# Side-chain edits in a nanobody against a DUF3052 domain-containing protein

The starting design was a nanobody (VHH) modelled against a stretch of acidic loops on its target, a DUF3052 domain-containing protein from Actinomycetota. All structures and binding effects were computed, not measured, and may be mistaken.

Target sequence: MSQKSAVKPLDFKDGQIVQEFLWDQDVDEALREAVAEQTGNELVDEDYADLVDGAIIWWREDDGEVDDLTDCLVDATQNFAGPGVVWVITPKSALPGHVSPFTIESAAQVAGLHATSSVVVAPDWAGIRVQTRDRA

Starting design: QVQLVESGGALVQPGGSLRLSCAASGRTISDYRMRWYRQAPGKEREWVAYISRDGDLTLYEDSVKGRFTISRDDARNTVYLQMNSLKPEDTAVYYCAAVEYIRGRQYTYWGQGTQVTVSS

Backbone model:
């Protein structure tokens, strides 16, 4: 029980399809499992071509610049079935690959999205919640 | 498109060491995250080691931690896998992989592999 409190439940709902971007060996598997448990569905990868309800993006400094993150956010939201949420998940500030919340908020704004909160979501990861502003 | 050629695979005794090389051409590896995978006979290809673009993060599959070391030399356009304390279970074809992110999508490029055999 106390081990599960190391990850923060993301705000996805039962039945939702959540797309995962930039998965690699460094991701937090417990967080991924928690999302799959919340939705009842395995995460779909970036090749998934159908409508989705939300997304998570693992984002490290060496994944690209702010414009590359903007492009990823556009790609993540282009197939949303309706209003939805993207969690941008970056290493915590003291860890290799950390991207500042201000950079992520800037990318979200350029992508036409709204960043609402920045929280620790796993032992080594911070998440920024980004949502659609209107009809996505 | 980046092209990858692995080398250094050989027959070695248990407890021995090998150094694999992954030479890249067509593109510089400075744009890529680099990985090693392996595939044993009759098994699925499995991830072994990872190194970030700038080299400041390395990760290993649990069974190789402390024995294998991934490194990159961007000036020579080459990635290495130093394998120590080799075991028969390490017998496999070893593949180098380069990973880049383009316009919201992750792309992986593979070498042709090099055979490592650890014979007791």
């Amino acid at each position: 029980m106390s081990q599960k409190s190391a990850v923060k439940p993301l705000d996805f709902k039962d039945g939702q399809i959540v797309q995962e971007f930039l998965w690699d060996q460094d991701v937090d598997e417990a967080l991924r499992e928690a999302v799959a448990e919340q939705t009842g569905n395995e995460l779909v990868d970036e090749d998934y071509a159908d409508l989705v309800d939300g997304a998570i993006i693992w984002w490290r400094e060496d994944d690209g610049e702010v414009d590359d993150l903007t492009d990823c956010l556009v790609d993540a939201t282009q197939n949303f079935a309706g209003p939805g949420v993207v969690w941008v998940i970056t290493p915590k500030s003291a860890l290799p690959g950390h991207v500042s919340p201000f950079t992520i908020e800037s990318a979200a704004q350029v992508a036409g999205l709204h960043a609402t909160s920045s929280v620790v979501v796993a032992p080594d990861w911070a998440g920024i919640r980004v949502q659609t502003r209107d009809r996505a | 498109q980046v092209q990858l050629v692995e080398s250094g695979g050989a027959l070695v005794q248990p407890g021995g060491s090998l150094r694999l090389s992954c030479a890249a051409s067509g593109r510089t590896i400075s744009d890529y995250r680099m990985r090693w995978y392996r595939q044993a006979p009759g098994k699925e290809r499995e991830w072994v080691a990872y190194i970030s673009r700038d080299g400041d993060l390395t990760l290993y599959e649990d069974s190789v931690k402390g024995r294998f070391t991934i490194s990159r030399d961007d000036a020579r356009n080459t990635v290495y896998l130093q394998m120590n304390s080799l075991k028969p279970e390490d017998t496999a074809v070893y593949y180098c992989a380069a990973v880049e992110y383009i316009r919201g999508r992750q792309y992986t490029y593979w070498g042709q592999g090099t055979q490592v055999t650890v014979s007791s």

Residues are numbered sequentially along each chain, not by an antibody scheme. In the binder's CDR1, R33 formed salt bridges with target D24 and D63 while lying near the like-charged target R60, and binder R35 also paired with target D24. Framework W47 and CDR2 residues Y50 and L59 covered the target loop from D24 to D26. Binder R53 met target D62, with the binder's own acidic D54 close by. In CDR3, Y101 rested on target L22, R105 paired with target D47, and Q106 hydrogen-bonded to the backbone of target W23.

## Trial 1: S52L

S52L replaced a CDR2 serine that only grazed target D62. Computed binding went down, and the starting design remained the current lead. The variant could not be placed reliably, possibly because leucine was too bulky or too nonpolar for this spot.

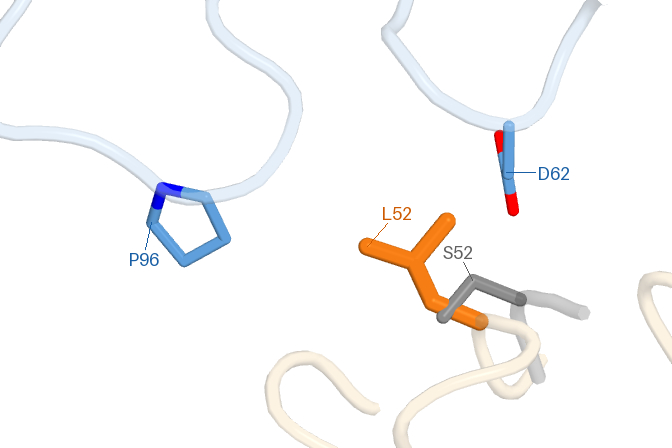
S52L near target D62 and P96, with the old side chain in gray, the new one in orange and target residues in blue. Only one of the repeated predictions is pictured each time, with dashes for its possible hydrogen bonds; the discussion ignores those that don't recur across predictions.

## Trial 2: R33T

R33T put threonine in place of the arginine that bridged target D24 and D63. The edit lowered computed binding and was dropped. No dependable pose emerged, but a short, neutral side chain cannot form those salt bridges, which likely explains the loss.

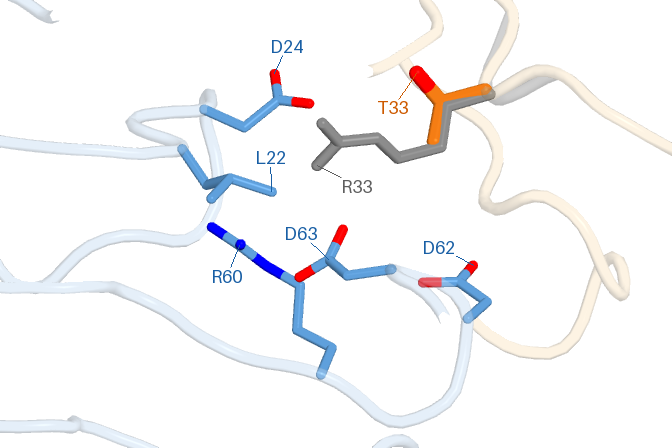
R33T laid onto the earlier design's pose, with target L22, D24, R60, D62 and D63.

## Trial 3: Q106R

In CDR3, Q106R changed the glutamine that hydrogen-bonded to the backbone of target W23. Computed binding went up, and the variant became the current lead. Arginine kept that bond, lay against target W23 and added a backbone hydrogen bond to target E46. Its longer reach and positive charge probably suited these acidic surroundings.

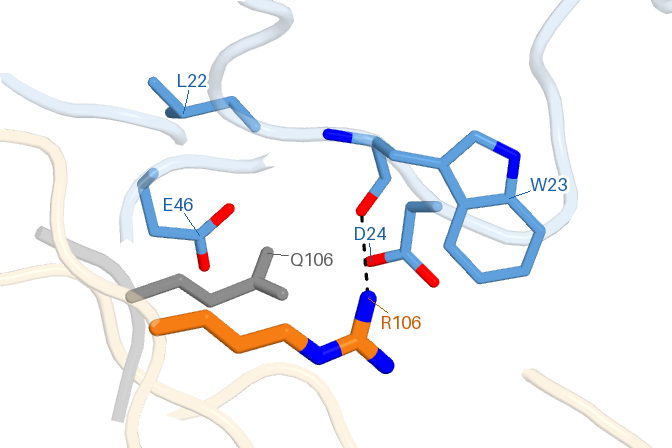
Q106R with target L22, W23, D24 and E46.

## Trial 4: D56Y

Binder D56, in CDR2, had only faint contact with target P96 and G97. With D56Y, computed binding stayed about level, so the current lead was retained. The tyrosine settled against target D62, P96 and G97, but binder R33 lost a salt bridge to target D62 that it made in the current lead. The gain and the loss may have cancelled.

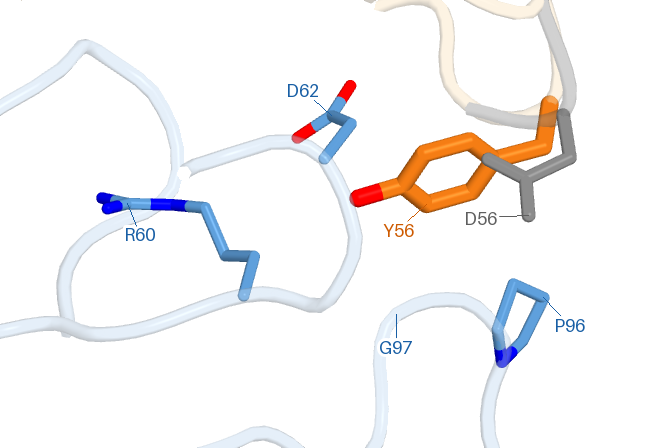
D56Y with target R60, D62, P96 and G97.

## Trial 5: R33E

R33E reversed the charge of a side chain that paired with target D24, D62 and D63 and leaned on target R60. Computed binding fell sharply, and the edit was discarded. The model gave no trustworthy placement. Glutamate was presumably repelled by the aspartate cluster more than it was attracted to target R60, which would explain why it fared worse than threonine had against its own parent.

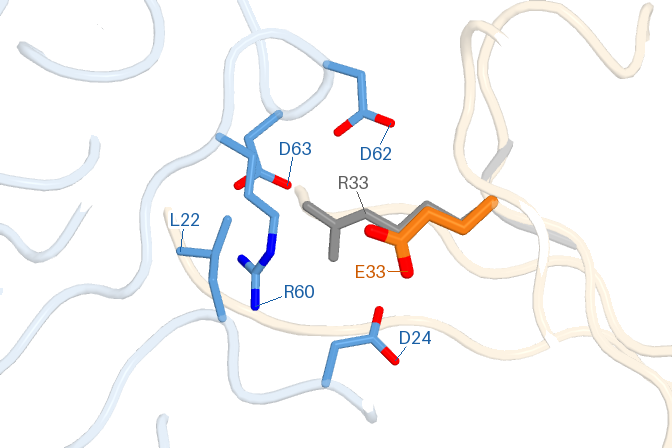
R33E laid onto the earlier design's pose, with target L22, D24, R60, D62 and D63.

## Trial 6: R53H

R53H altered the CDR2 arginine that lay against target D62 and shared backbone-mediated hydrogen bonds with it. Computed binding rose, and R53H joined Q106R in the current lead. Histidine stayed against target D62 without those bonds, and binder D54 no longer sat close to that aspartate. Relief of this repulsion may have mattered more than the identity of the side chain.

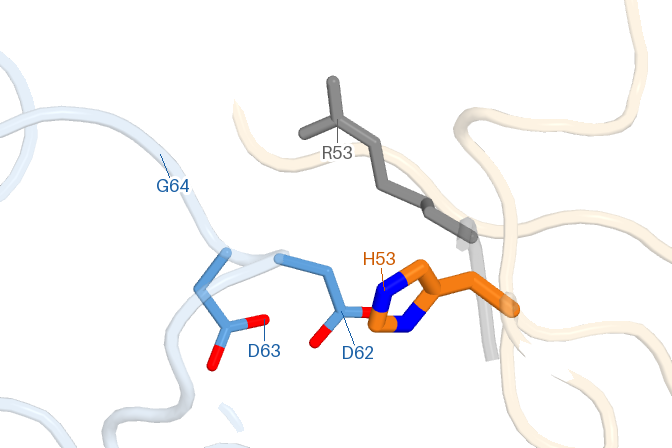
R53H with target D62, D63 and G64.

## Trial 7: R106Q

R106Q restored glutamine where arginine was hydrogen-bonded to the backbone of target W23. This sent computed binding far down, and arginine stayed. The variant's pose was uncertain, but the result agreed with trial 3 and suggested that arginine supplied more than a hydrogen bond.

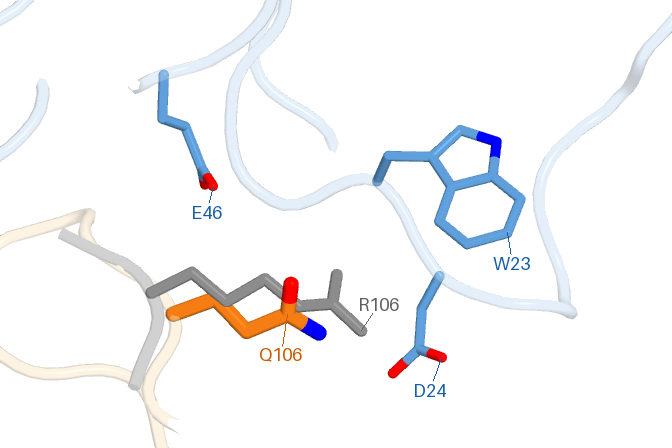
R106Q with target W23, D24 and E46.

## Trial 8: Y50T

Y50T removed the CDR2 ring that covered target D24 and Q25. A large drop in computed binding followed, leaving the current lead unchanged. No reliable arrangement of the complex was found. Threonine was probably too short to reach across the loop as tyrosine did.

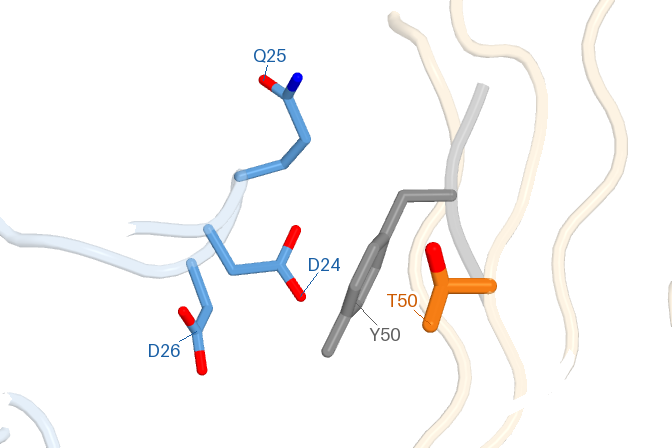
Y50T with target D24, Q25 and D26.

## Trial 9: Y101V and R105N

Y101V and R105N together changed the CDR3 tyrosine resting on target L22 and the arginine paired with target D47. Computed binding went down steeply, and the pair was set aside. Valine still met target L22, whereas asparagine only brushed target L22, E46 and D75. The lost salt bridge was a plausible cause, although the trial did not separate the edits.

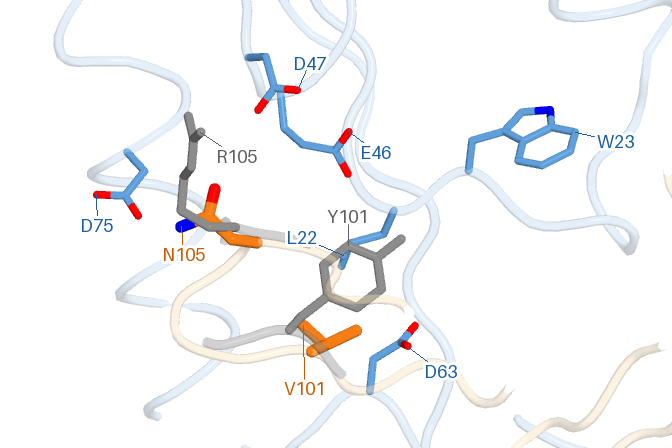
Y101V and R105N with target L22, W23, E46, D47, D63 and D75.

## Trial 10: R103G

R103G removed a CDR3 side chain that made only marginal contact with target D75. Computed binding declined, so arginine was kept. Glycine made the same marginal contact, and the contacts therefore did not explain the result. Weaker long-range attraction or a floppier loop may have contributed.

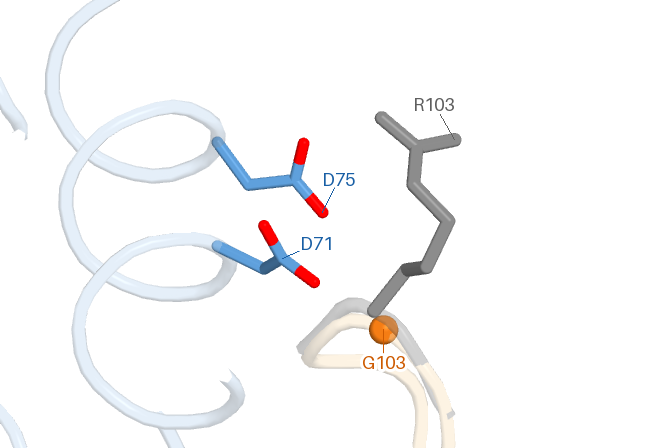
R103G with target D71 and D75.

## Trial 11: Y50E and H53Y

In CDR2, Y50E replaced the tyrosine over target D24 and Q25, and H53Y replaced the histidine against target D62. Together they brought computed binding down heavily, and neither was carried forward. The binder's position could not be established. Trading a ring for a negative charge beside target D24 was a likely cost, in line with trial 8, but the share due to H53Y remained unknown.

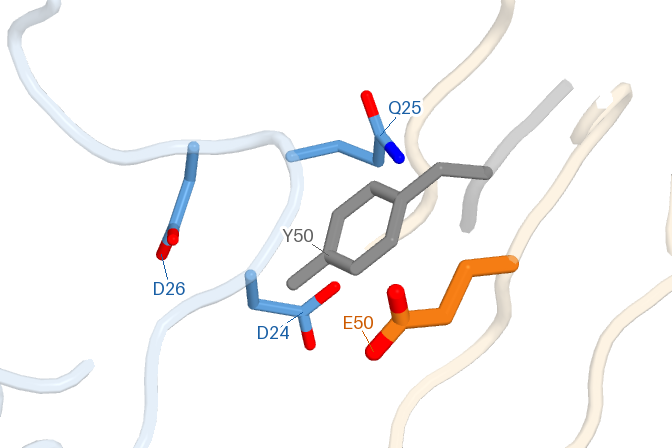
Y50E with target D24, Q25 and D26.

## Trial 12: D31Y

D31Y changed a CDR1 aspartate that had no consistent contact with the target. Computed binding went down, and the current lead stood. Tyrosine found no steady partner either, while binder R33 lost its salt bridge to target D62. The effect may have been indirect, through a shift in CDR1.

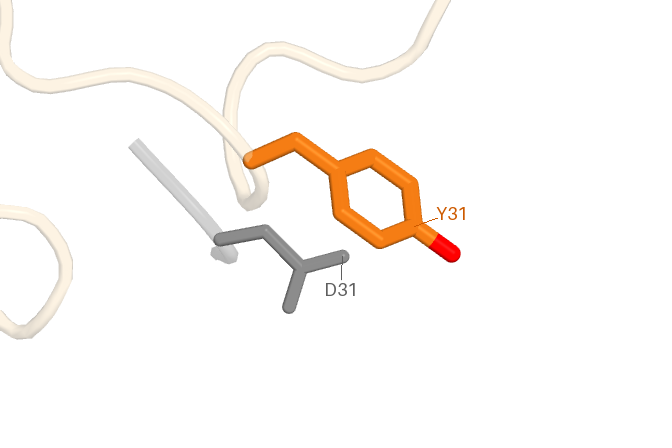
D31Y, with no target residue close enough to be drawn.

## Trial 13: R106W

R106W put tryptophan in place of the arginine bonded to the backbone of target W23. Computed binding dropped a long way, and the edit was rejected. The variant had no well-defined pose. Size alone apparently could not replace a flexible, positively charged side chain here.

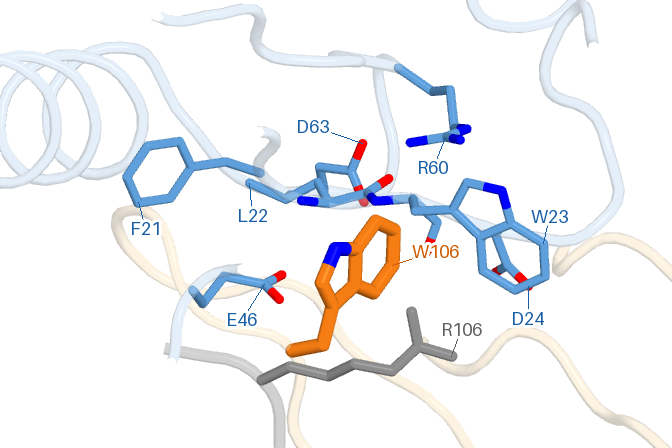
R106W laid onto the earlier design's pose, with target F21, L22, W23, D24, E46, R60 and D63.

## Trial 14: R35T

Binder R35 formed a salt bridge with target D24. Shortening it through R35T greatly reduced computed binding, so arginine remained. Threonine scarcely reached target D24 and Q25. Binder R33 also lost its bridge to target D62, and binder D54 again lay near that like charge. R35 therefore seemed to help position neighbouring contacts as well as make its own.

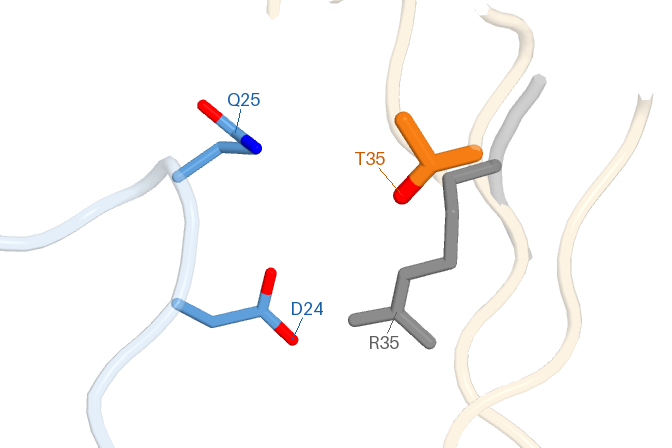
R35T with target D24 and Q25.

## Trial 15: G104Y

G104Y added a ring at a CDR3 glycine that only skimmed target F21, E46 and D75. Computed binding went up, making this variant the current lead. Tyrosine lay along the target's helical residues D71, C72 and D75 and hydrogen-bonded to D75. This added surface probably outweighed the contact that binder Y50 lost with target D24.

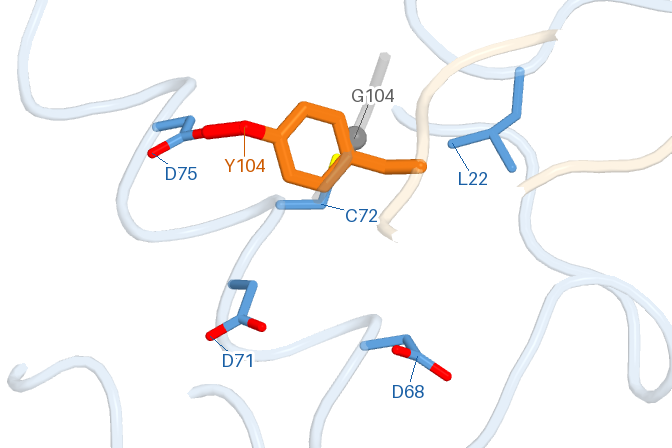
G104Y with target L22, D68, D71, C72 and D75.

## Trial 16: R106Q

R106Q was repeated with binder Y104 in place, where the arginine both bonded to the backbone of target W23 and formed a salt bridge with target D24. Computed binding again fell sharply, and arginine was retained. Glutamine made only glancing contact with either residue. The new helix contact apparently could not make up for those losses.

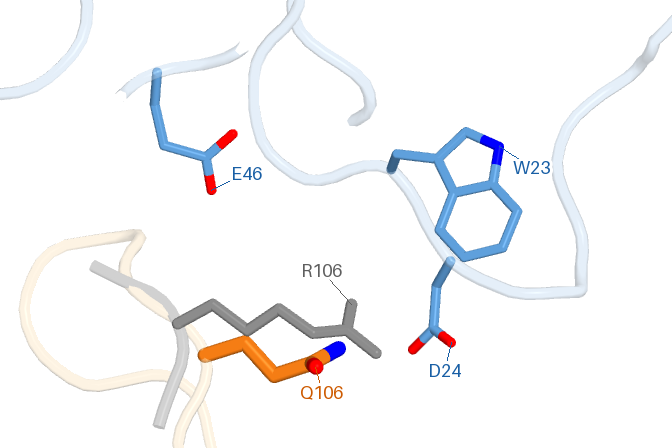
R106Q with target W23, D24 and E46.

## Trial 17: H53R and Y101V

H53R replaced the histidine that touched and hydrogen-bonded to target D62, while Y101V replaced the tyrosine that rested on target L22 and bonded to the backbone of target W23. Computed binding rose, and both edits entered the current lead. Binder R53 lay against target D62, V101 against target L22 and D63, and R106 gained contact with target L22. The smaller valine may have made room for R106, but neither edit could be credited alone. The result also hinted that R105N had been the costlier edit in trial 9, although the backgrounds differed.

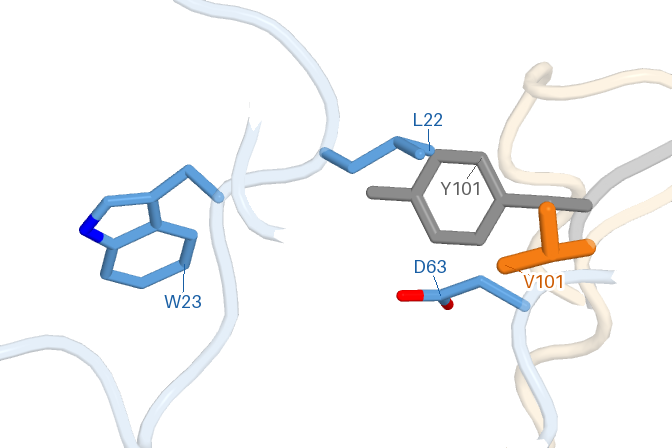
Y101V with target L22, W23 and D63.

## The final design and what the target favors

The design from trial 17 ranked best overall, with computed binding far above that of the start. It differed from the start by Y101V, G104Y and Q106R, and its interface was predicted with confidence.

Final design: QVQLVESGGALVQPGGSLRLSCAASGRTISDYRMRWYRQAPGKEREWVAYISRDGDLTLYEDSVKGRFTISRDDARNTVYLQMNSLKPEDTAVYYCAAVEVIRYRRYTYWGQGTQVTVSS

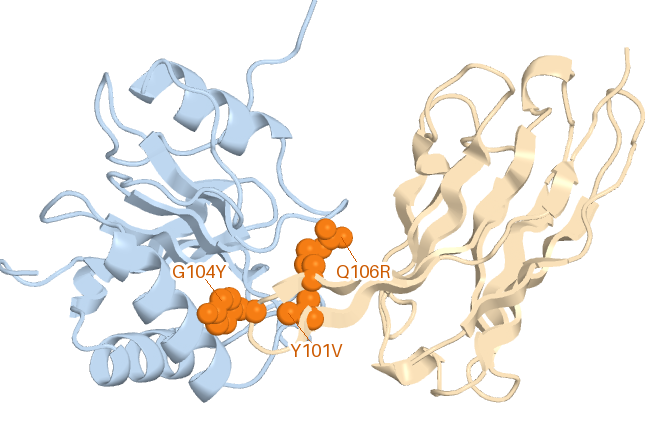
The whole final complex, with the target in pale blue, the binder in pale orange and side chains that differ from the start as orange spheres.

The predictions favored a binder that met the target's acidic loops with well-placed arginines: R33 against target D24, D62 and D63, R35 against target D24, and R106 against target L22, W23 and D24. Arginine was also preferred to glycine at binder position 103, where it ultimately paired with target D71. Tyrosines were favored at binder position 50, over target Q25 and alongside binder W47 and L59, and at 104, against the target helix. Binder positions 53 and 101 depended more on context, accepting histidine or arginine against target D62 and tyrosine or valine against target L22.

The predictions argued against replacing the arginines at binder positions 33, 35 and 106, removing the ring at 50, or pointing new negative charge at the aspartate cluster. Added bulk at binder positions 31, 52 and 56 brought no computed gain, whereas it did at 104, where the ring gained both packing and a hydrogen bond while the central salt bridges stayed intact.